Mutations in a nanobody modelled against a DUF4402 domain-containing protein

The target is a DUF4402 domain-containing protein from Flavobacterium, or possibly one domain of it.

Target sequence: MKNLLKLILVTVALGFTANSKAQTLSTANASAGATIIVPMTLTEQNSLNFGSTNKKLGVAGSVVLSTADASRDFNGGVSGSSFGDPATNAVFNITGANDSSYAITLPSSITVMEPGSMTMTINELKIRFSGAAQDIAINEGSNSVSKMLNASGNDSFRLGGKLNIGSEQLAGSYSGTYSVTVDYN

Starting nanobody, numbered sequentially along the chain like the target: EVQLVESGGGLVRAGGSLRLSCAASLRGLTLSKKFMGWFRQDPGKEREFVAAISWSRGRTSYPDSVKGRFTISKDNARNAVYLQMNNLKPEDTAVYYCAVGDVMTRDSKGYDYWGQGTQVTVSS

The two are predicted to dock like this:
Amino acid sequence: MKNLLKLILVTVALGFTANSKAQTLSTANASAGATIIVPMTLTEQNSLNFGSTNKKLGVAGSVVLSTADASRDFNGGVSGSSFGDPATNAVFNITGANDSSYAITLPSSITVMEPGSMTMTINELKIRFSGAAQDIAINEGSNSVSKMLNASGNDSFRLGGKLNIGSEQLAGSYSGTYSVTVDYN
Amino acid sequence: EVQLVESGGGLVRAGGSLRLSCAASLRGLTLSKKFMGWFRQDPGKEREFVAAISWSRGRTSYPDSVKGRFTISKDNARNAVYLQMNNLKPEDTAVYYCAVGDVMTRDSKGYDYWGQGTQVTVSS
Repeated sequence: MKNLLKLILVTVALGFTANSKAQTLSTANASAGATIIVPMTLTEQNSLNFGSTNKKLGVAGSVVLSTADASRDFNGGVSGSSFGDPATNAVFNITGANDSSYAITLPSSITVMEPGSMTMTINELKIRFSGAAQDIAINEGSNSVSKMLNASGNDSFRLGGKLNIGSEQLAGSYSGTYSVTVDYN
Repeated sequence: EVQLVESGGGLVRAGGSLRLSCAASLRGLTLSKKFMGWFRQDPGKEREFVAAISWSRGRTSYPDSVKGRFTISKDNARNAVYLQMNNLKPEDTAVYYCAVGDVMTRDSKGYDYWGQGTQVTVSS
């Protein structure tokens, strides 16, 4: 008597147990997502400025501008002048996402020009990150440098280089522009 | 402190392959914000950039002289980087150094910690 009722209930229960959770309650695990981007900023705090230079007639020279302190090393037919504004290394400030990897891209050389269209070239570009003891060279085949932003999403570097002054270089005020790019990588 | 130990150097015929390993031993540091690289040096010459990898994202960099032949990789569990060198040429003969730093750059001055080096010799 009890076994026959159990047999019938088992047949009906097998149908219900196979479907009991799936038929009376339906639950799915769904995904959600979003992407938030912290844009990078790049700010020039100081311009790259080689200051004023005296030039010996008919003798080429160069000026090396330090990344550390904007001191100048004069070579060949050139010497320092205190006329006008003091020399400055370029200073750049970077912001972005905390602890994120990024790259700096710089040109391997910079051209400056006076109003009469005579030029000079700045090359042998070097950067020094804030708190670093060493310069990093920027060359034609090596003009990109990767680093991590700090825990506050900040970084800073200084830029120096070598101004090349020709033997027949015209006196005047030389200026130009160059591109600095930062991007997450 | 970081200590680096290179291994896997040796003698190989031109066209052959080698795999270099660099195991990092760390005290109170992680590699998560570091960049690791391989440089090589002939006697009397400056160190030449060979490869670099970012620890965080595994981004790589190679000079044209080795691109397509050499592959840098990392193993997070072992704190190690590897350099797979294929189609080796006699001009690849050098002492190979592993390096770690805060900057990925081709300039060796961007790296703070260096291994002792491992000799690779490629015979013609």

All structures and changes in binding described here are computational predictions, and none has been checked by experiment.

1. The first mutant changes the nanobody's arginine 106 to tryptophan, in CDR3, and is expected to be a stronger binder than the starting design. Arg106 hydrogen-bonds to the backbone of target Gly141 and rests against Ser142. Trp106 gives up that bond but lies against both residues. Glycine and serine leave this target loop fairly exposed, and a broad, flat ring probably covers it better than a flexible charged chain. The mutant becomes the incumbent, the best design so far and the basis for further mutations.

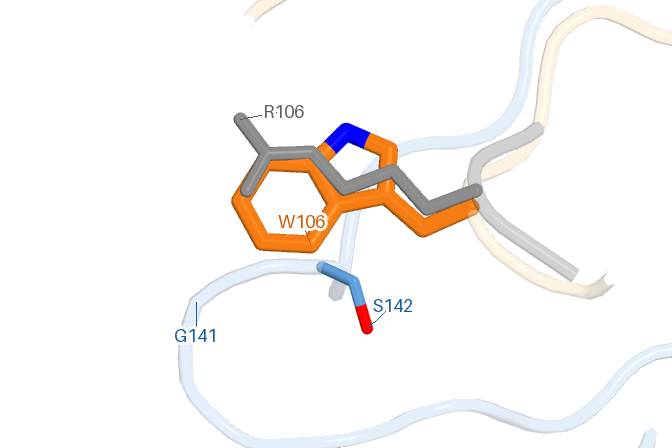
Arginine 106 to tryptophan beside Gly141 and Ser142, with the old side chain in gray, the new one in orange and the target's residues in blue. In every panel, a dashed line is a polar contact in that particular model; the description keeps to bonds found in a majority of the models.

2. Mutating threonine 105 to isoleucine, also in CDR3, makes predicted binding much weaker. Thr105 sits against target Ile136, which might seem to invite a more hydrophobic partner, yet the mutant cannot be placed reliably on the target. Isoleucine replaces a hydroxyl with a larger hydrocarbon group, so either crowding or the loss of polarity could be responsible. The incumbent keeps Thr105.

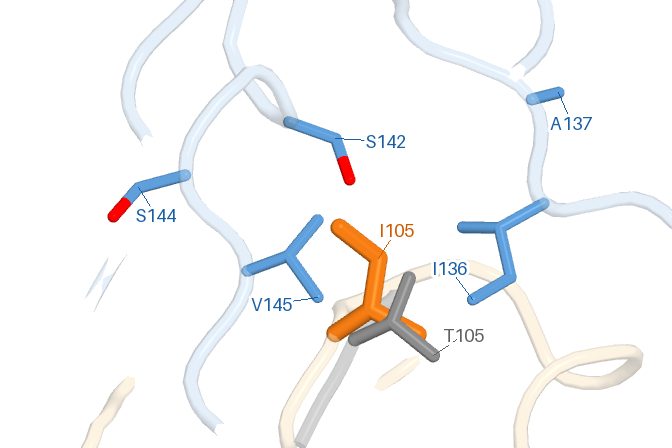
Threonine 105 to isoleucine, shown with target Ile136, Ala137, Ser142, Ser144 and Val145.

3. This mutant combines lysine 33 to arginine in CDR1 with arginine 59 to phenylalanine in CDR2, and computed binding goes up. Lys33 forms a salt bridge with target Asp99 and touches Met148. Arg33 preserves both interactions and adds a hydrogen bond to the backbone of Leu149, as its branched guanidinium group can serve several acceptors at once. Arg59 lies against target Asn185, whereas Phe59 only grazes Asn185 and Ser146. The new hydrogen bond is a plausible source of the gain, but the two mutations cannot be credited separately. Both pass into the new incumbent.

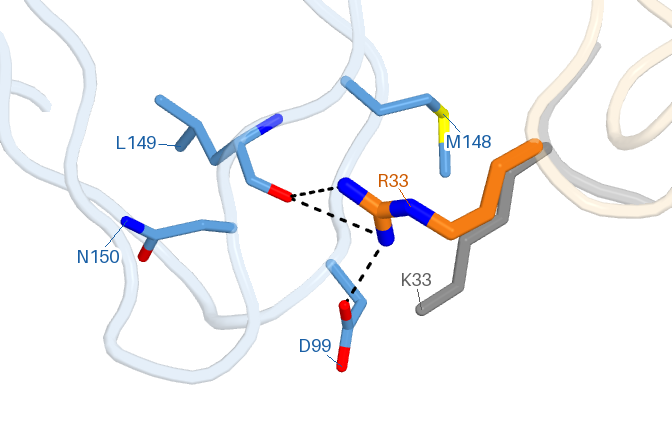
Lysine 33 to arginine, shown with target Asp99, Met148, Leu149 and Asn150.

4. Arginine 57 to leucine in CDR2, together with methionine 104 to threonine in CDR3, is predicted to be very harmful. In the incumbent, Arg57 hydrogen-bonds to the backbone of target Asn185, while Met104 lies against Ser146 and pairs with it backbone to backbone. The mutant has no dependable bound arrangement. A leucine side chain cannot form the arginine's bond, and threonine, though it retains the backbone groups, may fit poorly beside the target strand. Either change could be at fault, and neither is kept.

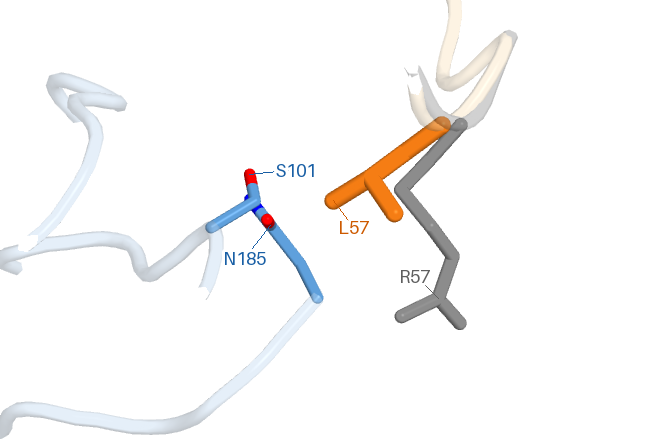
Arginine 57 to leucine near target Ser101 and Asn185, with the mutant superimposed on the earlier design's pose.

5. With arginine 33 to phenylalanine, the nanobody is expected to be a far weaker binder. The salt bridge to target Asp99, the hydrogen bond to Leu149 and the contact with Met148 all disappear, and Phe33 finds no lasting partner. The nanobody's neighbouring Lys34 comes against Met148 instead, suggesting a shift in how CDR1 sits. An uncharged ring seems poorly suited to a site that offers a carboxylate and a backbone carbonyl. Arg33 stays.

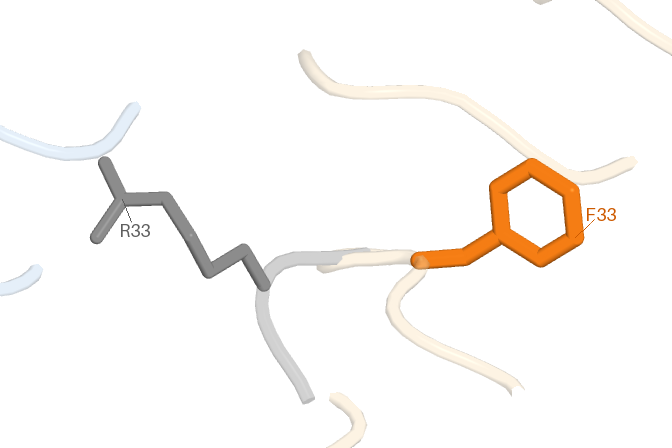
Arginine 33 to phenylalanine, with the earlier nanobody superimposed on the mutant's pose.

6. Changing tryptophan 106 to tyrosine leaves computed binding about the same. Tyr106 still rests on target Ser142, although it no longer covers Gly141. The smaller ring appears to supply most of what this loop needs, which points to a preference for an aromatic surface rather than for tryptophan in particular. With no clear gain, the incumbent retains Trp106.

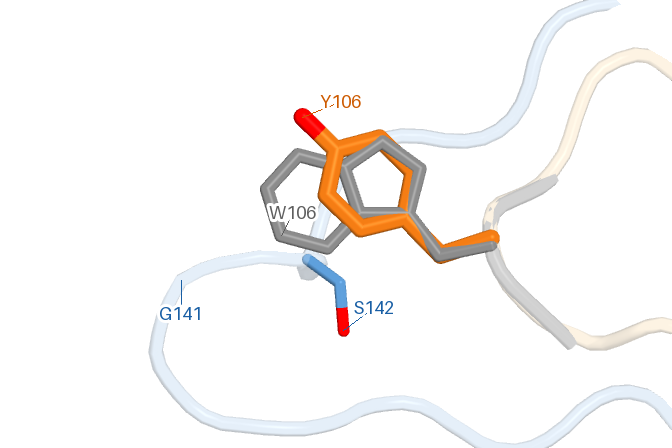
Tryptophan 106 to tyrosine beside target Gly141 and Ser142.

7. The next mutant pairs phenylalanine 35 to tryptophan in CDR1 with methionine 104 to glutamate in CDR3, and predicted binding is much weaker. Phe35 ordinarily lies across target Ser146, Lys147 and Met148, and Met104 meets the same strand at Ser146. With both replaced, the modelling settles on no trustworthy complex. Tryptophan may be too large for the space, or glutamate may bring a charge where it is poorly solvated. Their effects cannot be separated, and both are discarded.

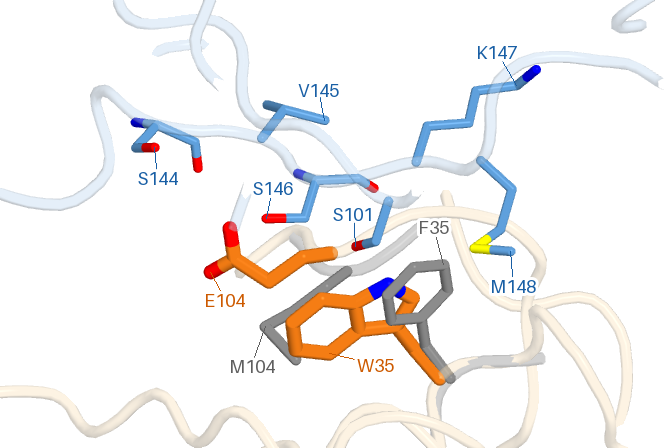
Phenylalanine 35 to tryptophan and methionine 104 to glutamate beside target Ser101 and the stretch from Ser144 to Met148, with the mutant superimposed on the earlier design's pose.

8. For arginine 33 to glycine, computed binding goes down. Without a side chain, the position loses its bonds to target Asp99 and Leu149 and keeps only a faint contact with Met148. The predicted penalty is smaller than that of phenylalanine, perhaps because glycine removes useful interactions without also introducing a group that has to be accommodated. The incumbent is unchanged.

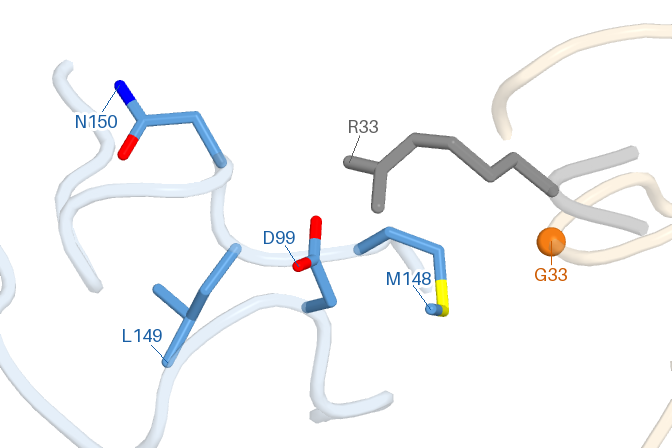
Arginine 33 to glycine, shown with target Asp99, Met148, Leu149 and Asn150.

9. Threonine 105 to methionine is predicted to be severely harmful. In the current incumbent, Thr105 nestles against target Ile136 and Val145, but the methionine mutant yields no credible placement on the target. Methionine is unbranched and flexible, so the particular shape of isoleucine is unlikely to be the whole explanation for the earlier result. Both replacements are larger and less polar than threonine, which is retained.

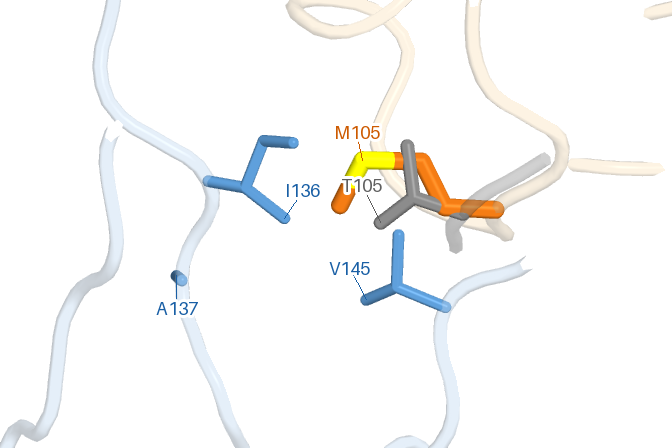
Threonine 105 to methionine, shown with target Ile136, Ala137 and Val145.

10. When phenylalanine 35 to leucine is the sole mutation, computed binding drops sharply. The ring that spans target Ser146, Lys147 and Met148 is gone, and the bound position of the nanobody becomes uncertain. Leucine is also hydrophobic, so that property alone appears insufficient. The breadth and flatness of phenylalanine probably matter for covering this stretch of strand. Phe35 remains in the incumbent.

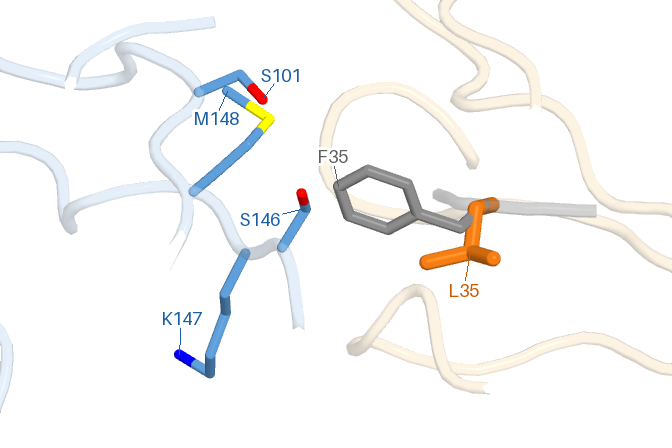
Phenylalanine 35 to leucine, shown with target Ser101, Ser146, Lys147 and Met148.

11. Arginine 33 to valine gives a mutant that is expected to be a much weaker binder. Val33 makes no persistent contact, forfeiting the arginine's interactions with target Asp99, Met148 and Leu149. As in the phenylalanine mutant, the nanobody's Lys34 moves against Met148, and here its Arg57 also gains contact with target Asn185, but these do not compensate. Since valine fares worse than glycine, its branched, nonpolar side chain may disturb the seating of CDR1 as well as remove the charge. The mutation is dropped.

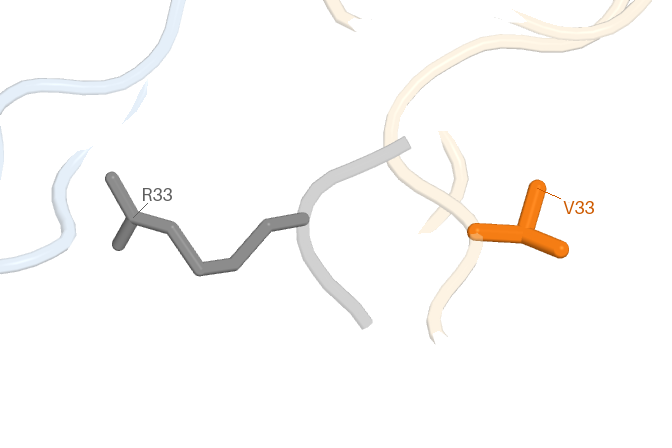
Arginine 33 to valine, with the earlier nanobody superimposed on the mutant's pose.

12. Serine 56 to asparagine, in CDR2, is predicted to be harmless, with no appreciable gain either. Both side chains merely brush target Met148. The position seems to lie at the rim of the interface, where one small polar residue can stand in for another without finding a new partner. The incumbent keeps Ser56.

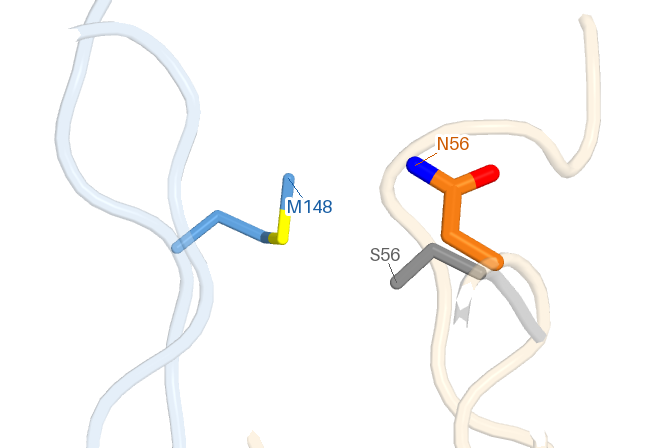
Serine 56 to asparagine beside target Met148.

13. After the CDR3 mutation of aspartate 107 to leucine, predicted binding is far weaker. Asp107 lies against target Ile136 and hydrogen-bonds to the backbone of Ala137. Leu107 touches Ala137 and Ser142 but makes no such bond. The effects spread through the nanobody: Thr105 leaves target Val145 and hydrogen-bonds to Ser142, Trp106 loses Gly141, and Arg57 loses its bond to Asn185. The aspartate therefore seems to hold CDR3 in a position on which other contacts depend, and it is kept.

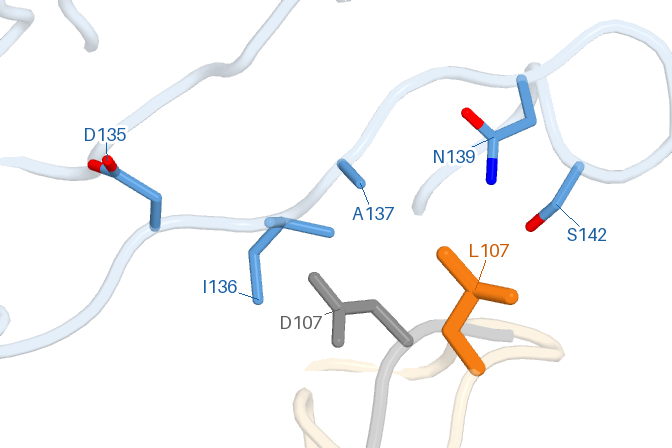
Aspartate 107 to leucine, shown with target Asp135, Ile136, Ala137, Asn139 and Ser142.

14. Threonine 105 to serine makes essentially no difference to computed binding. Ser105 remains against target Val145 and gives up the contact with Ile136, so threonine's methyl group appears dispensable. Set beside the isoleucine and methionine mutants, this suggests that the position needs a small, hydroxyl-bearing residue despite its hydrophobic neighbours, although size and polarity remain entangled. Thr105 is carried forward.

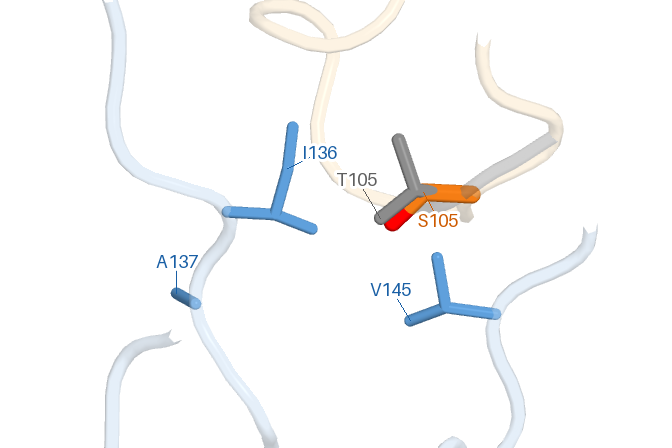
Threonine 105 to serine, shown with target Ile136, Ala137 and Val145.

15. With lysine 109 to asparagine, in CDR3, predicted binding is stronger. Lys109 only skims target Gln134 and Asp135. Asn109 settles against Gln134 and hydrogen-bonds both to it and to the backbone of Asp135. A short amide that can donate and accept hydrogen bonds seems to match this loop better than a long, mobile amine. In CDR2, Arg57 also gains contact with target Ser101, and Phe59 sits more closely on Ser146. This mutant becomes the incumbent.

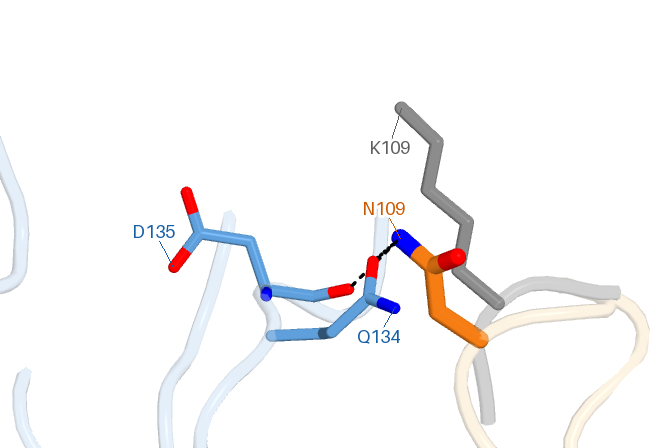
Lysine 109 to asparagine beside target Gln134 and Asp135.

16. The mutation of asparagine 109 to glutamate is predicted to be harmful. Glu109 loses the hydrogen bonds to target Gln134 and Asp135 and, like the original lysine, makes only glancing contact with them. The contacts of Arg57 with target Ser101 and of Phe59 with Ser146 also lapse. Repulsion from Asp135 may contribute, but long side chains of either charge engage this loop poorly, so length and hydrogen-bond geometry are the likelier common explanation. Asn109 stays.

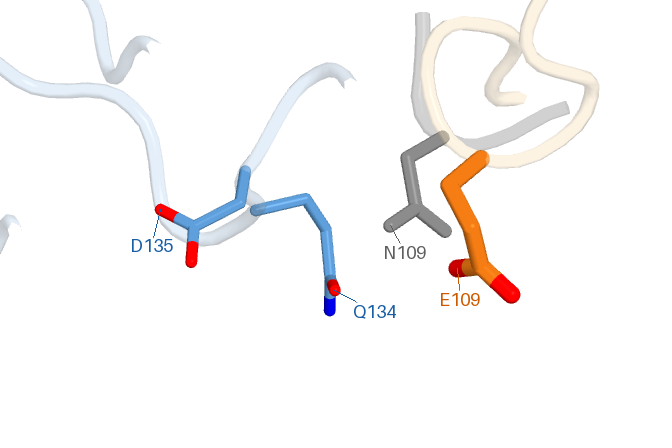
Asparagine 109 to glutamate beside target Gln134 and Asp135.

17. For arginine 33 to methionine, computed binding falls. Met33 is long enough to touch target Asp99 and Met148, but it forms neither the salt bridge nor the hydrogen bond to Leu149. Elsewhere, Arg57, Phe59 and Val103 lose contact with target Ser101, Ser146 and Ile136, respectively. A flexible chain apparently fits here, yet cannot replace the charged, hydrogen-bonding tip of arginine. The incumbent stands.

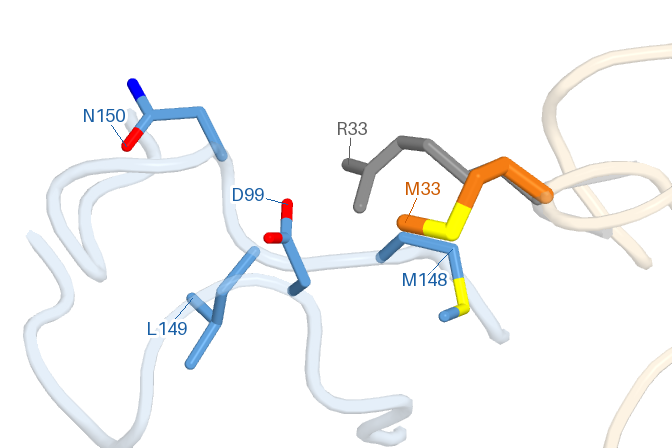
Arginine 33 to methionine, shown with target Asp99, Met148, Leu149 and Asn150.

The best design overall is mutant 15, which carries lysine 33 to arginine, arginine 59 to phenylalanine, arginine 106 to tryptophan and lysine 109 to asparagine. Its interface is modelled with confidence, and it is expected to be a much stronger binder than the starting nanobody.

Final sequence: EVQLVESGGGLVRAGGSLRLSCAASLRGLTLSRKFMGWFRQDPGKEREFVAAISWSRGFTSYPDSVKGRFTISKDNARNAVYLQMNNLKPEDTAVYYCAVGDVMTWDSNGYDYWGQGTQVTVSS

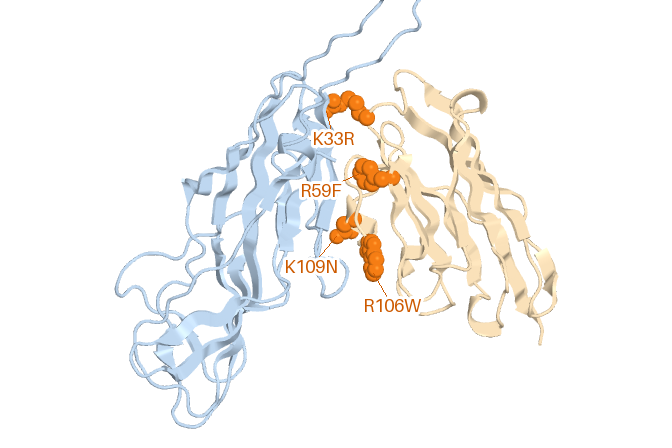
The whole final complex, with the target in pale blue, the nanobody in pale orange and the side chains that differ from the start as orange spheres.

The predictions favor a binder that covers the target strand from Val145 to Leu149 and secures the nearby loops with well-placed polar groups. In CDR1, they favor a long, positively charged residue at position 33, where arginine reaches both target Asp99 and the Leu149 backbone, and phenylalanine at 35, lying across Ser146 to Met148. In CDR3, they favor a small hydroxyl residue at 105 beside target Val145, an aromatic ring at 106 over the Gly141–Ser142 loop, aspartate at 107 for the Ala137 backbone, and asparagine at 109 for Gln134 and Asp135.

Other nanobody positions rest on less direct evidence. Val103 supplies hydrophobic contact with target Phe129, Ile136 and Lys147 but is never mutated. Met104 pairs with the Ser146 backbone, Arg57 bonds to the Asn185 backbone, and Phe59 rests on both of those target residues, but each is changed only alongside another position.

The predictions argue against uncharged residues at 33, leucine at 35 or 107, larger nonpolar residues at 105, and long charged side chains at 109. Added hydrophobicity is favored where a ring can cover an exposed loop, but is best avoided where it removes a salt bridge or fills a position suited to a small polar group.